# Substitutions in a minibinder against a Lactobacillales carrier domain-containing protein

A helical methionine, flanked by other nonpolar side chains and bordered by acidic residues, marked the site on the target, a carrier domain-containing protein from Lactobacillales. All structures and binding effects described here, however plausible, were computed rather than measured.

Target sequence: MNIEKLLSGLVEEKVINDIIGNIEQFEYVPIKNLGVDSLALMELVLRIEEQAGIEIDFDEFEVDSVSTLNKISHFFNQSEELK

Starting binder, 75 residues: SEEEEEEEESAANLTPAQRLRRIPRKFREAMPDIREIVRARLRRAGISPGDEEAFERELRRIEKLHLKILIAMNQ

Binder helices 2 and 3 lay across that methionine, target M42, and helix 3 also met the target loop containing F58, D59 and F61. Each design was made from and compared with the parent sequence, meaning the best design up to that point. All substitutions were in the binder.

## 1. N13E + D33E

N13 sat in a loop without lasting target contact, while D33 in helix 2 rested against target L39. Predicted binding was improved, and this design became the parent sequence. E13 stayed free of the target, E33 still met L39, and binder K64 gained contact with target F58. The longer glutamate may have covered the leucine better, although neither substitution was tested alone.

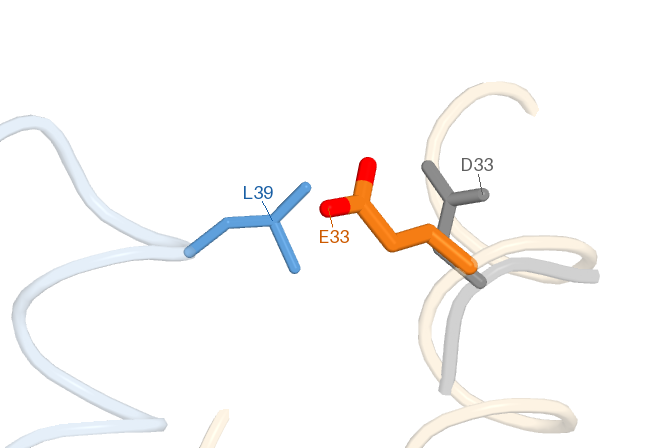
D33E beside target L39, with the old side chain in gray, the new one in orange and the target in blue. These views use one predicted model apiece and draw its polar contacts as dashes; the description keeps to bonds found in a majority of the models.

## 2. R41H + E58M

R41 in helix 2 formed salt bridges with target E49 and E50 and lay against target L46, hydrogen bonding to its backbone. E58 in helix 3 had no stable target partner. The pair gave a predicted loss. H41 touched and hydrogen bonded to E50 alone, and M58 remained unengaged. Histidine, shorter and mostly neutral, probably could not replace arginine at this acidic edge.

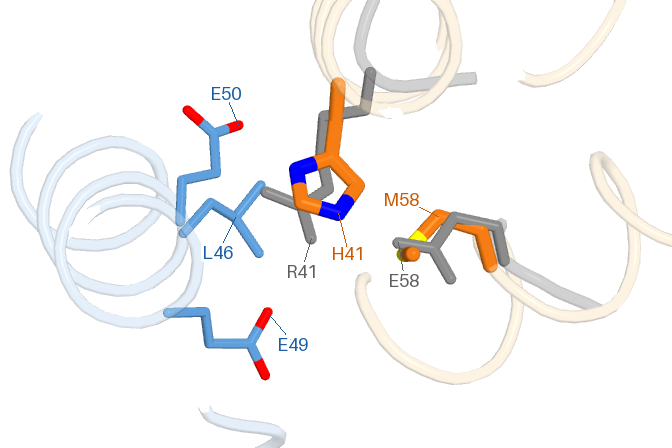
R41H + E58M with target L46, E49 and E50.

## 3. K26H + H66I

K26 in helix 2 made no regular target contact, whereas H66 in helix 3 touched target L39 and M42. Predicted binding was reduced. H26 found no partner, I66 retained only M42, and binder I37 lost its own contact with that methionine. A branched side chain may have fitted this surface less well than the flat ring.

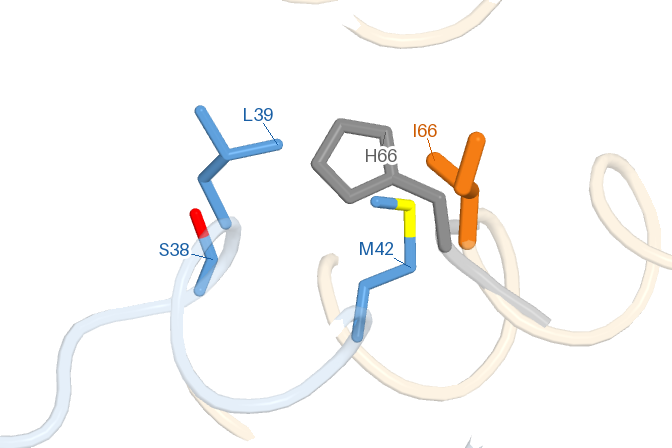
H66I near target S38, L39 and M42.

## 4. L65M + Q75N

L65 in helix 3 nestled among target M42, V45, L46, F58 and F61, and the terminal Q75 grazed target D37 and S38. A predicted loss followed. M65 reached the same hydrophobic residues, N75 had no lasting contact, and binder A30 and H66 parted from target L39. Flexible methionine may have seated the helix less precisely, though Q75N could have contributed.

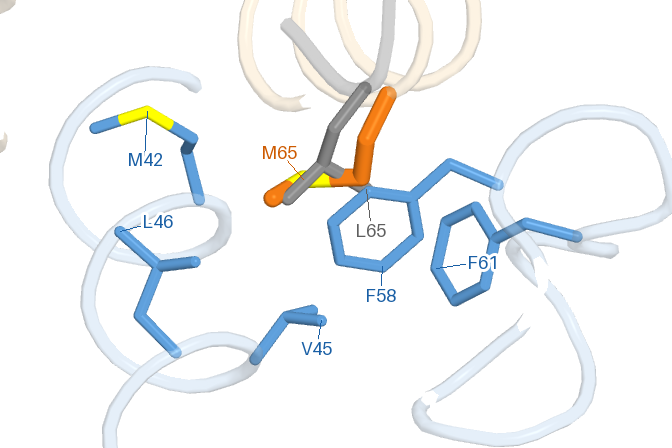
L65M among target M42, V45, L46, F58 and F61.

## 5. K68Y + M73N

In helix 3, K68 hydrogen bonded to the backbone of target F58, D59 and F61, while M73 lay against target D37, S38 and L41. Predicted binding was greatly reduced. Y68 leaned on F58 without those bonds, and N73 only brushed target S38, L41 and V63. Losing both an amine suited to backbone carbonyls and methionine's nonpolar bulk probably loosened this end of the helix.

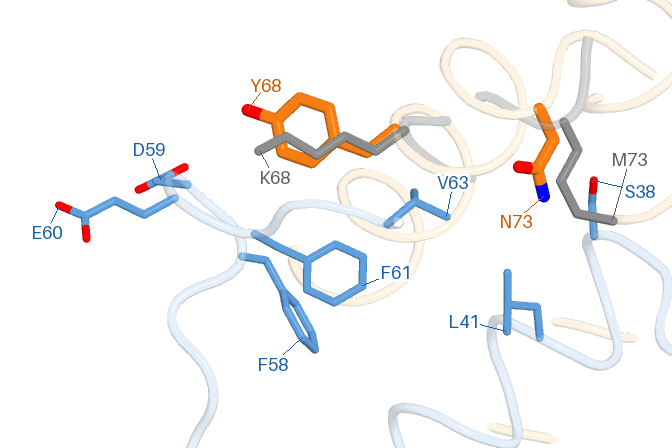
K68Y + M73N with target S38, L41, F58, D59, F61 and V63.

## 6. R41N + L65D

R41 paired with target E49 and E50, and L65 occupied the hydrophobic patch between target M42 and F58. The predicted loss was large. The binder could not be placed reliably, leaving its new contacts unknown. Burying a carboxylate among nonpolar groups would probably be costly, and asparagine could not supply arginine's salt bridges.

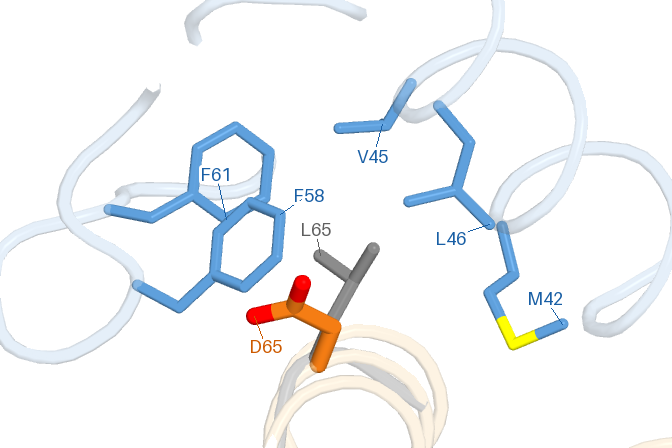
L65D overlaid on the parent pose, with target M42, V45, L46, F58 and F61.

## 7. R41Y + L65V

Both R41 and L65 touched target L46, from the acidic edge and the hydrophobic patch respectively. Replacing them sharply reduced predicted binding. Y41 met target L46 and E50 and hydrogen bonded to E49, but made no salt bridges. V65 kept target M42, F58 and F61 while losing V45 and L46. Valine probably underfilled the patch, and a new salt bridge from binder R44 to target E43 evidently did not make up for the losses.

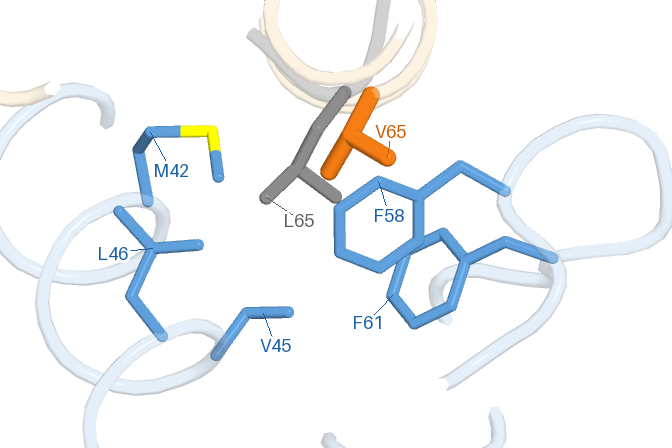
L65V with target M42, V45, L46, F58 and F61.

## 8. R41Q + K64R

R41 bridged to target E49 and E50, while K64 in helix 3 touched target F58 and formed a salt bridge with D59. This design showed a large predicted loss. Q41 merely skimmed target L46, and R64 preserved the D59 bridge but left F58. Because position 64 kept its charge pairing, the missing arginine at 41 seemed the likelier cause.

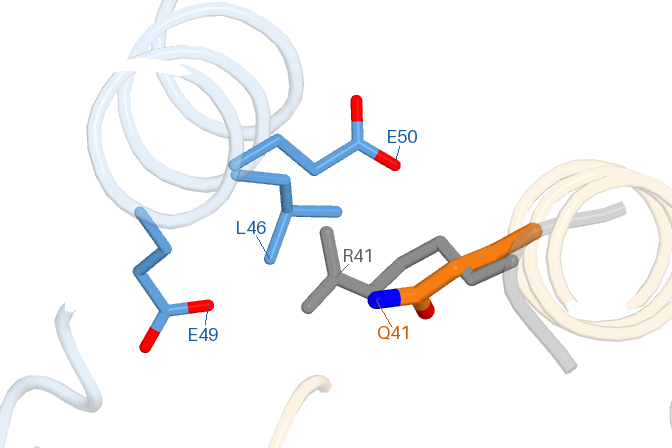
R41Q facing target L46, E49 and E50.

## 9. R61A + I69A

R61 in helix 3 engaged the target through a salt bridge to E49, a hydrogen bond to the I56 backbone and contact with F58. Two turns along, I69 met target S38, L41 and M42. Predicted binding fell steeply. A61 retained only F58, A69 no longer reached M42, and binder R41 lost its bridge to target E50. The truncations removed polar and hydrophobic interactions together, and either may have mattered.

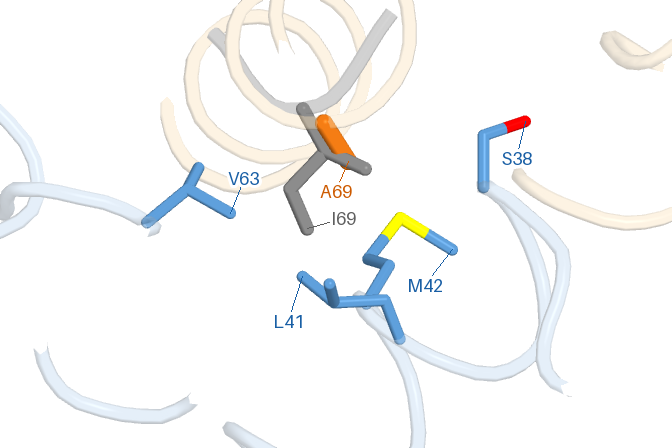
I69A beside target S38, L41, M42 and V63.

## 10. L65Y + I69R

L65 and I69, a helical turn apart, both touched target M42 and its nonpolar neighbours. The result was a large predicted loss. No dependable arrangement of the complex emerged. A bulky tyrosine and a charged arginine were probably hard to accommodate together on a surface previously covered by aliphatic side chains.

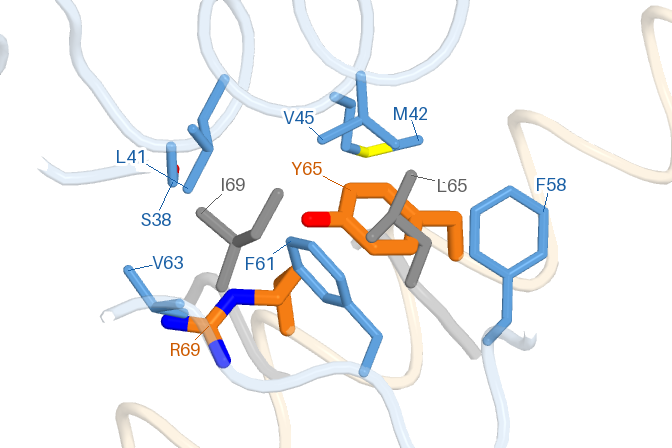
L65Y + I69R with target S38, L41, M42, V45, F58 and F61.

## 11. K64A + L70E

K64 paired with target D59 and touched F58, while L70 in helix 3 rested on target S38. Predicted binding was reduced. A64 scarcely reached D59, whereas E70 stayed against S38 and added a hydrogen bond. The lost salt bridge may have outweighed that bond, or the added negative charge may have suited the acidic target poorly.

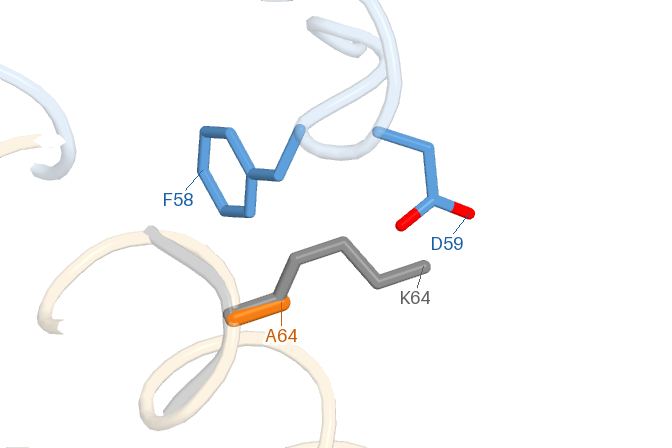
K64A next to target F58 and D59.

## 12. E33D + R61Y

E33 lay against target L39, and R61 linked target E49 with the I56 backbone and F58. A large predicted loss resulted. D33 kept L39, but Y61 touched only F58. Together with design 9, this suggested that F58 contact could not stand in for arginine's polar interactions, although restoring the starting aspartate may also have cost something.

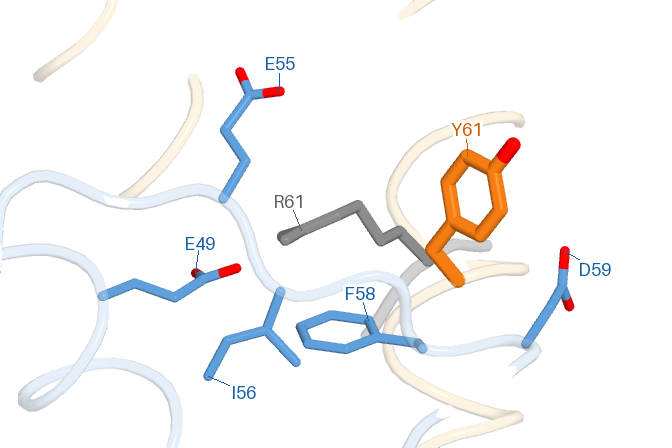
R61Y with target E49, E55, I56, F58 and D59.

## 13. R44L + L65M

R44 in helix 2 formed a salt bridge with target E50, and L65 filled the target's hydrophobic patch. Predicted binding was strongly reduced. M65 retained leucine's partners, but L44 hardly met E50, and binder R41 also lost its bridge to that glutamate. The loss exceeded that of design 4, which shared L65M, possibly because E50 was now unpaired.

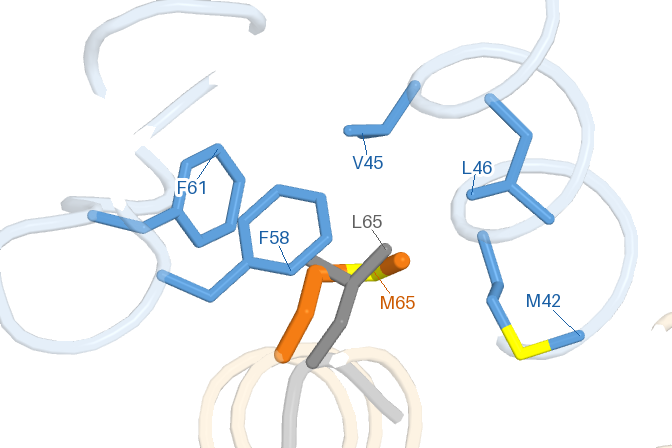
L65M against target M42, V45, L46, F58 and F61.

## 14. I34L + L65M

I34 in helix 2 touched target L39 and M42, and L65 covered the adjoining patch, including target L46. The substitutions produced a large predicted loss. L34 kept the same partners, M65 lost L46, and binder A30 left L39, while binder R61 gained a bridge to target E55. These modest changes did not readily explain the size of the effect.

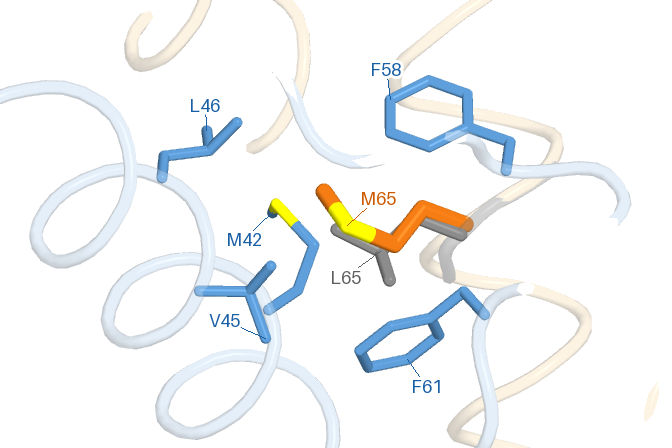
L65M surrounded by target M42, V45, L46, F58 and F61.

## 15. K68Y + L70E

K68 bonded to the backbone of target F58, D59 and F61, and L70 adjoined target S38. There was a predicted loss. Y68 touched F61 but hydrogen bonded only to the D59 backbone, and E70 bonded to S38. As in design 5, tyrosine seemed unable to gather the loop's carbonyls as lysine had, though its effect was not isolated.

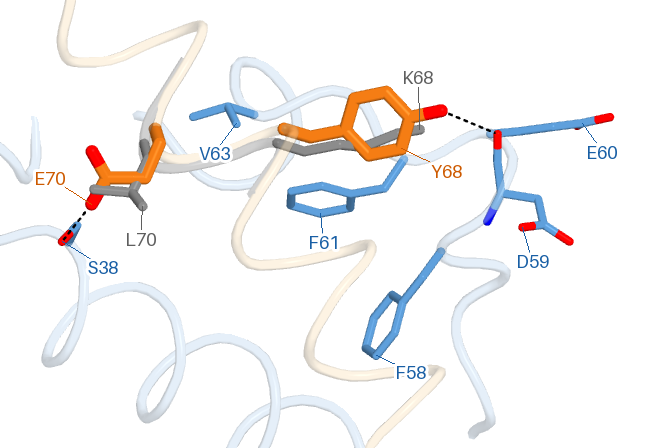
K68Y + L70E with target S38, F58, D59, E60, F61 and V63.

## 16. M73E + Q75Y

Near the binder's C terminus, M73 contacted target D37, S38 and L41, and Q75 lightly brushed D37 and S38. Predicted binding was much reduced. E73 kept only S38, and Y75 did not settle on the target. Glutamate probably gave up nonpolar contact with L41 while bringing a like charge near D37.

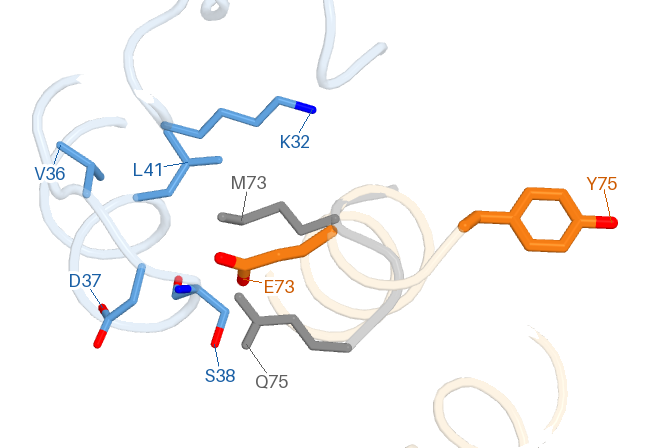
M73E + Q75Y near target K32, V36, D37, S38 and L41.

## 17. P24A + I37A

Within helix 2, P24 had no persistent target contact and I37 lay against target M42. The pair brought a predicted gain and was carried into the parent sequence. A24 remained unengaged, A37 only grazed target M42 and E43, and binder H66 gained a hydrogen bond to target S38. Replacing proline may have steadied the helix, or the smaller residue at 37 may have let the binder settle better.

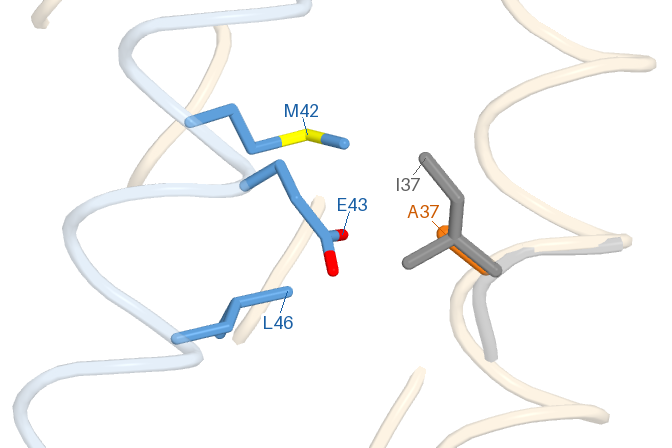
I37A beside target M42, E43 and L46.

## 18. R44Y + M73Y

In the new parent sequence, R44 paired with target E50, and M73 touched target D37 and S38. Predicted binding was reduced. Y73 additionally reached target K32 and L41 and hydrogen bonded to the V36 backbone, but Y44 had no lasting partner, and binder H66 lost its bond to S38. The broader contact at 73 apparently did not offset the polar interactions given up.

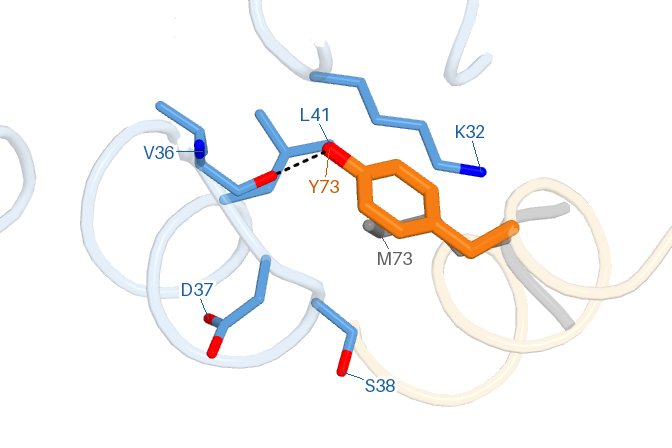
M73Y with target K32, V36, D37, S38 and L41.

## 19. I23V + M31Q

Neither I23 nor M31, both in helix 2, touched the target consistently. Predicted binding was improved, and both substitutions were kept. V23 and Q31 likewise made no sustained target contact, so the interface offered no explanation. An effect on the binder's own fold was possible.

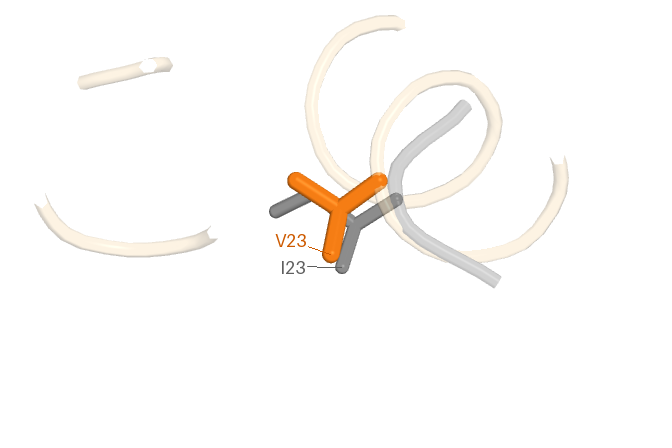
I23V, with no target residue near enough to be drawn.

## The resulting binder

The best design combined N13E + I23V + P24A + M31Q + D33E + I37A. It showed a large predicted gain over the start, and its interface was modelled with confidence.

Final sequence: SEEEEEEEESAAELTPAQRLRRVARKFREAQPEIREAVRARLRRAGISPGDEEAFERELRRIEKLHLKILIAMNQ

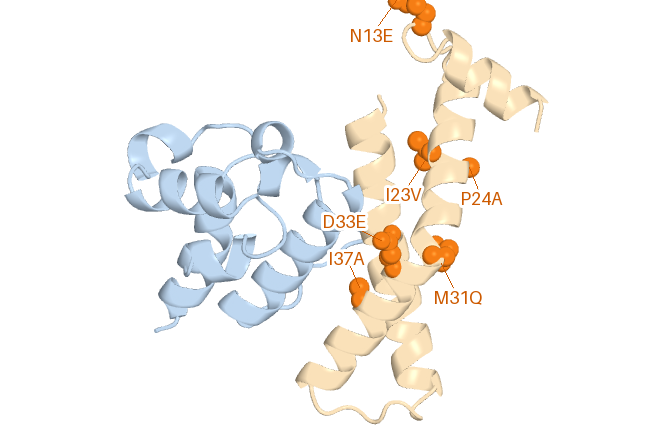
The final complex, with the target in pale blue, the binder in pale orange and side chains differing from the start as orange spheres.

## What the predictions favored

The predictions favored well-fitted aliphatic side chains around target M42: leucine at binder position 65 and isoleucine at 34 and 69, alongside the untested I62. Binder H66, L70 and M73 covered the region around target S38, with glutamate at 33 against target L39.

Around that centre, the preferred binder residues were long and basic: R41 for target E49 and E50, R44 for E50, R61 for E49, E55 and the I56 backbone, K64 for D59, and K68 for the loop backbone at F58, D59 and F61.

The predictions argued against neutralizing those basic residues, placing charge in the hydrophobic centre, shrinking or reshaping L65 and I69, or making position 73 polar. Because substitutions came in pairs, these individual preferences remained inferences. Every predicted gain left the central side chains and their basic border intact, changing only positions at the margin of the interface or outside it.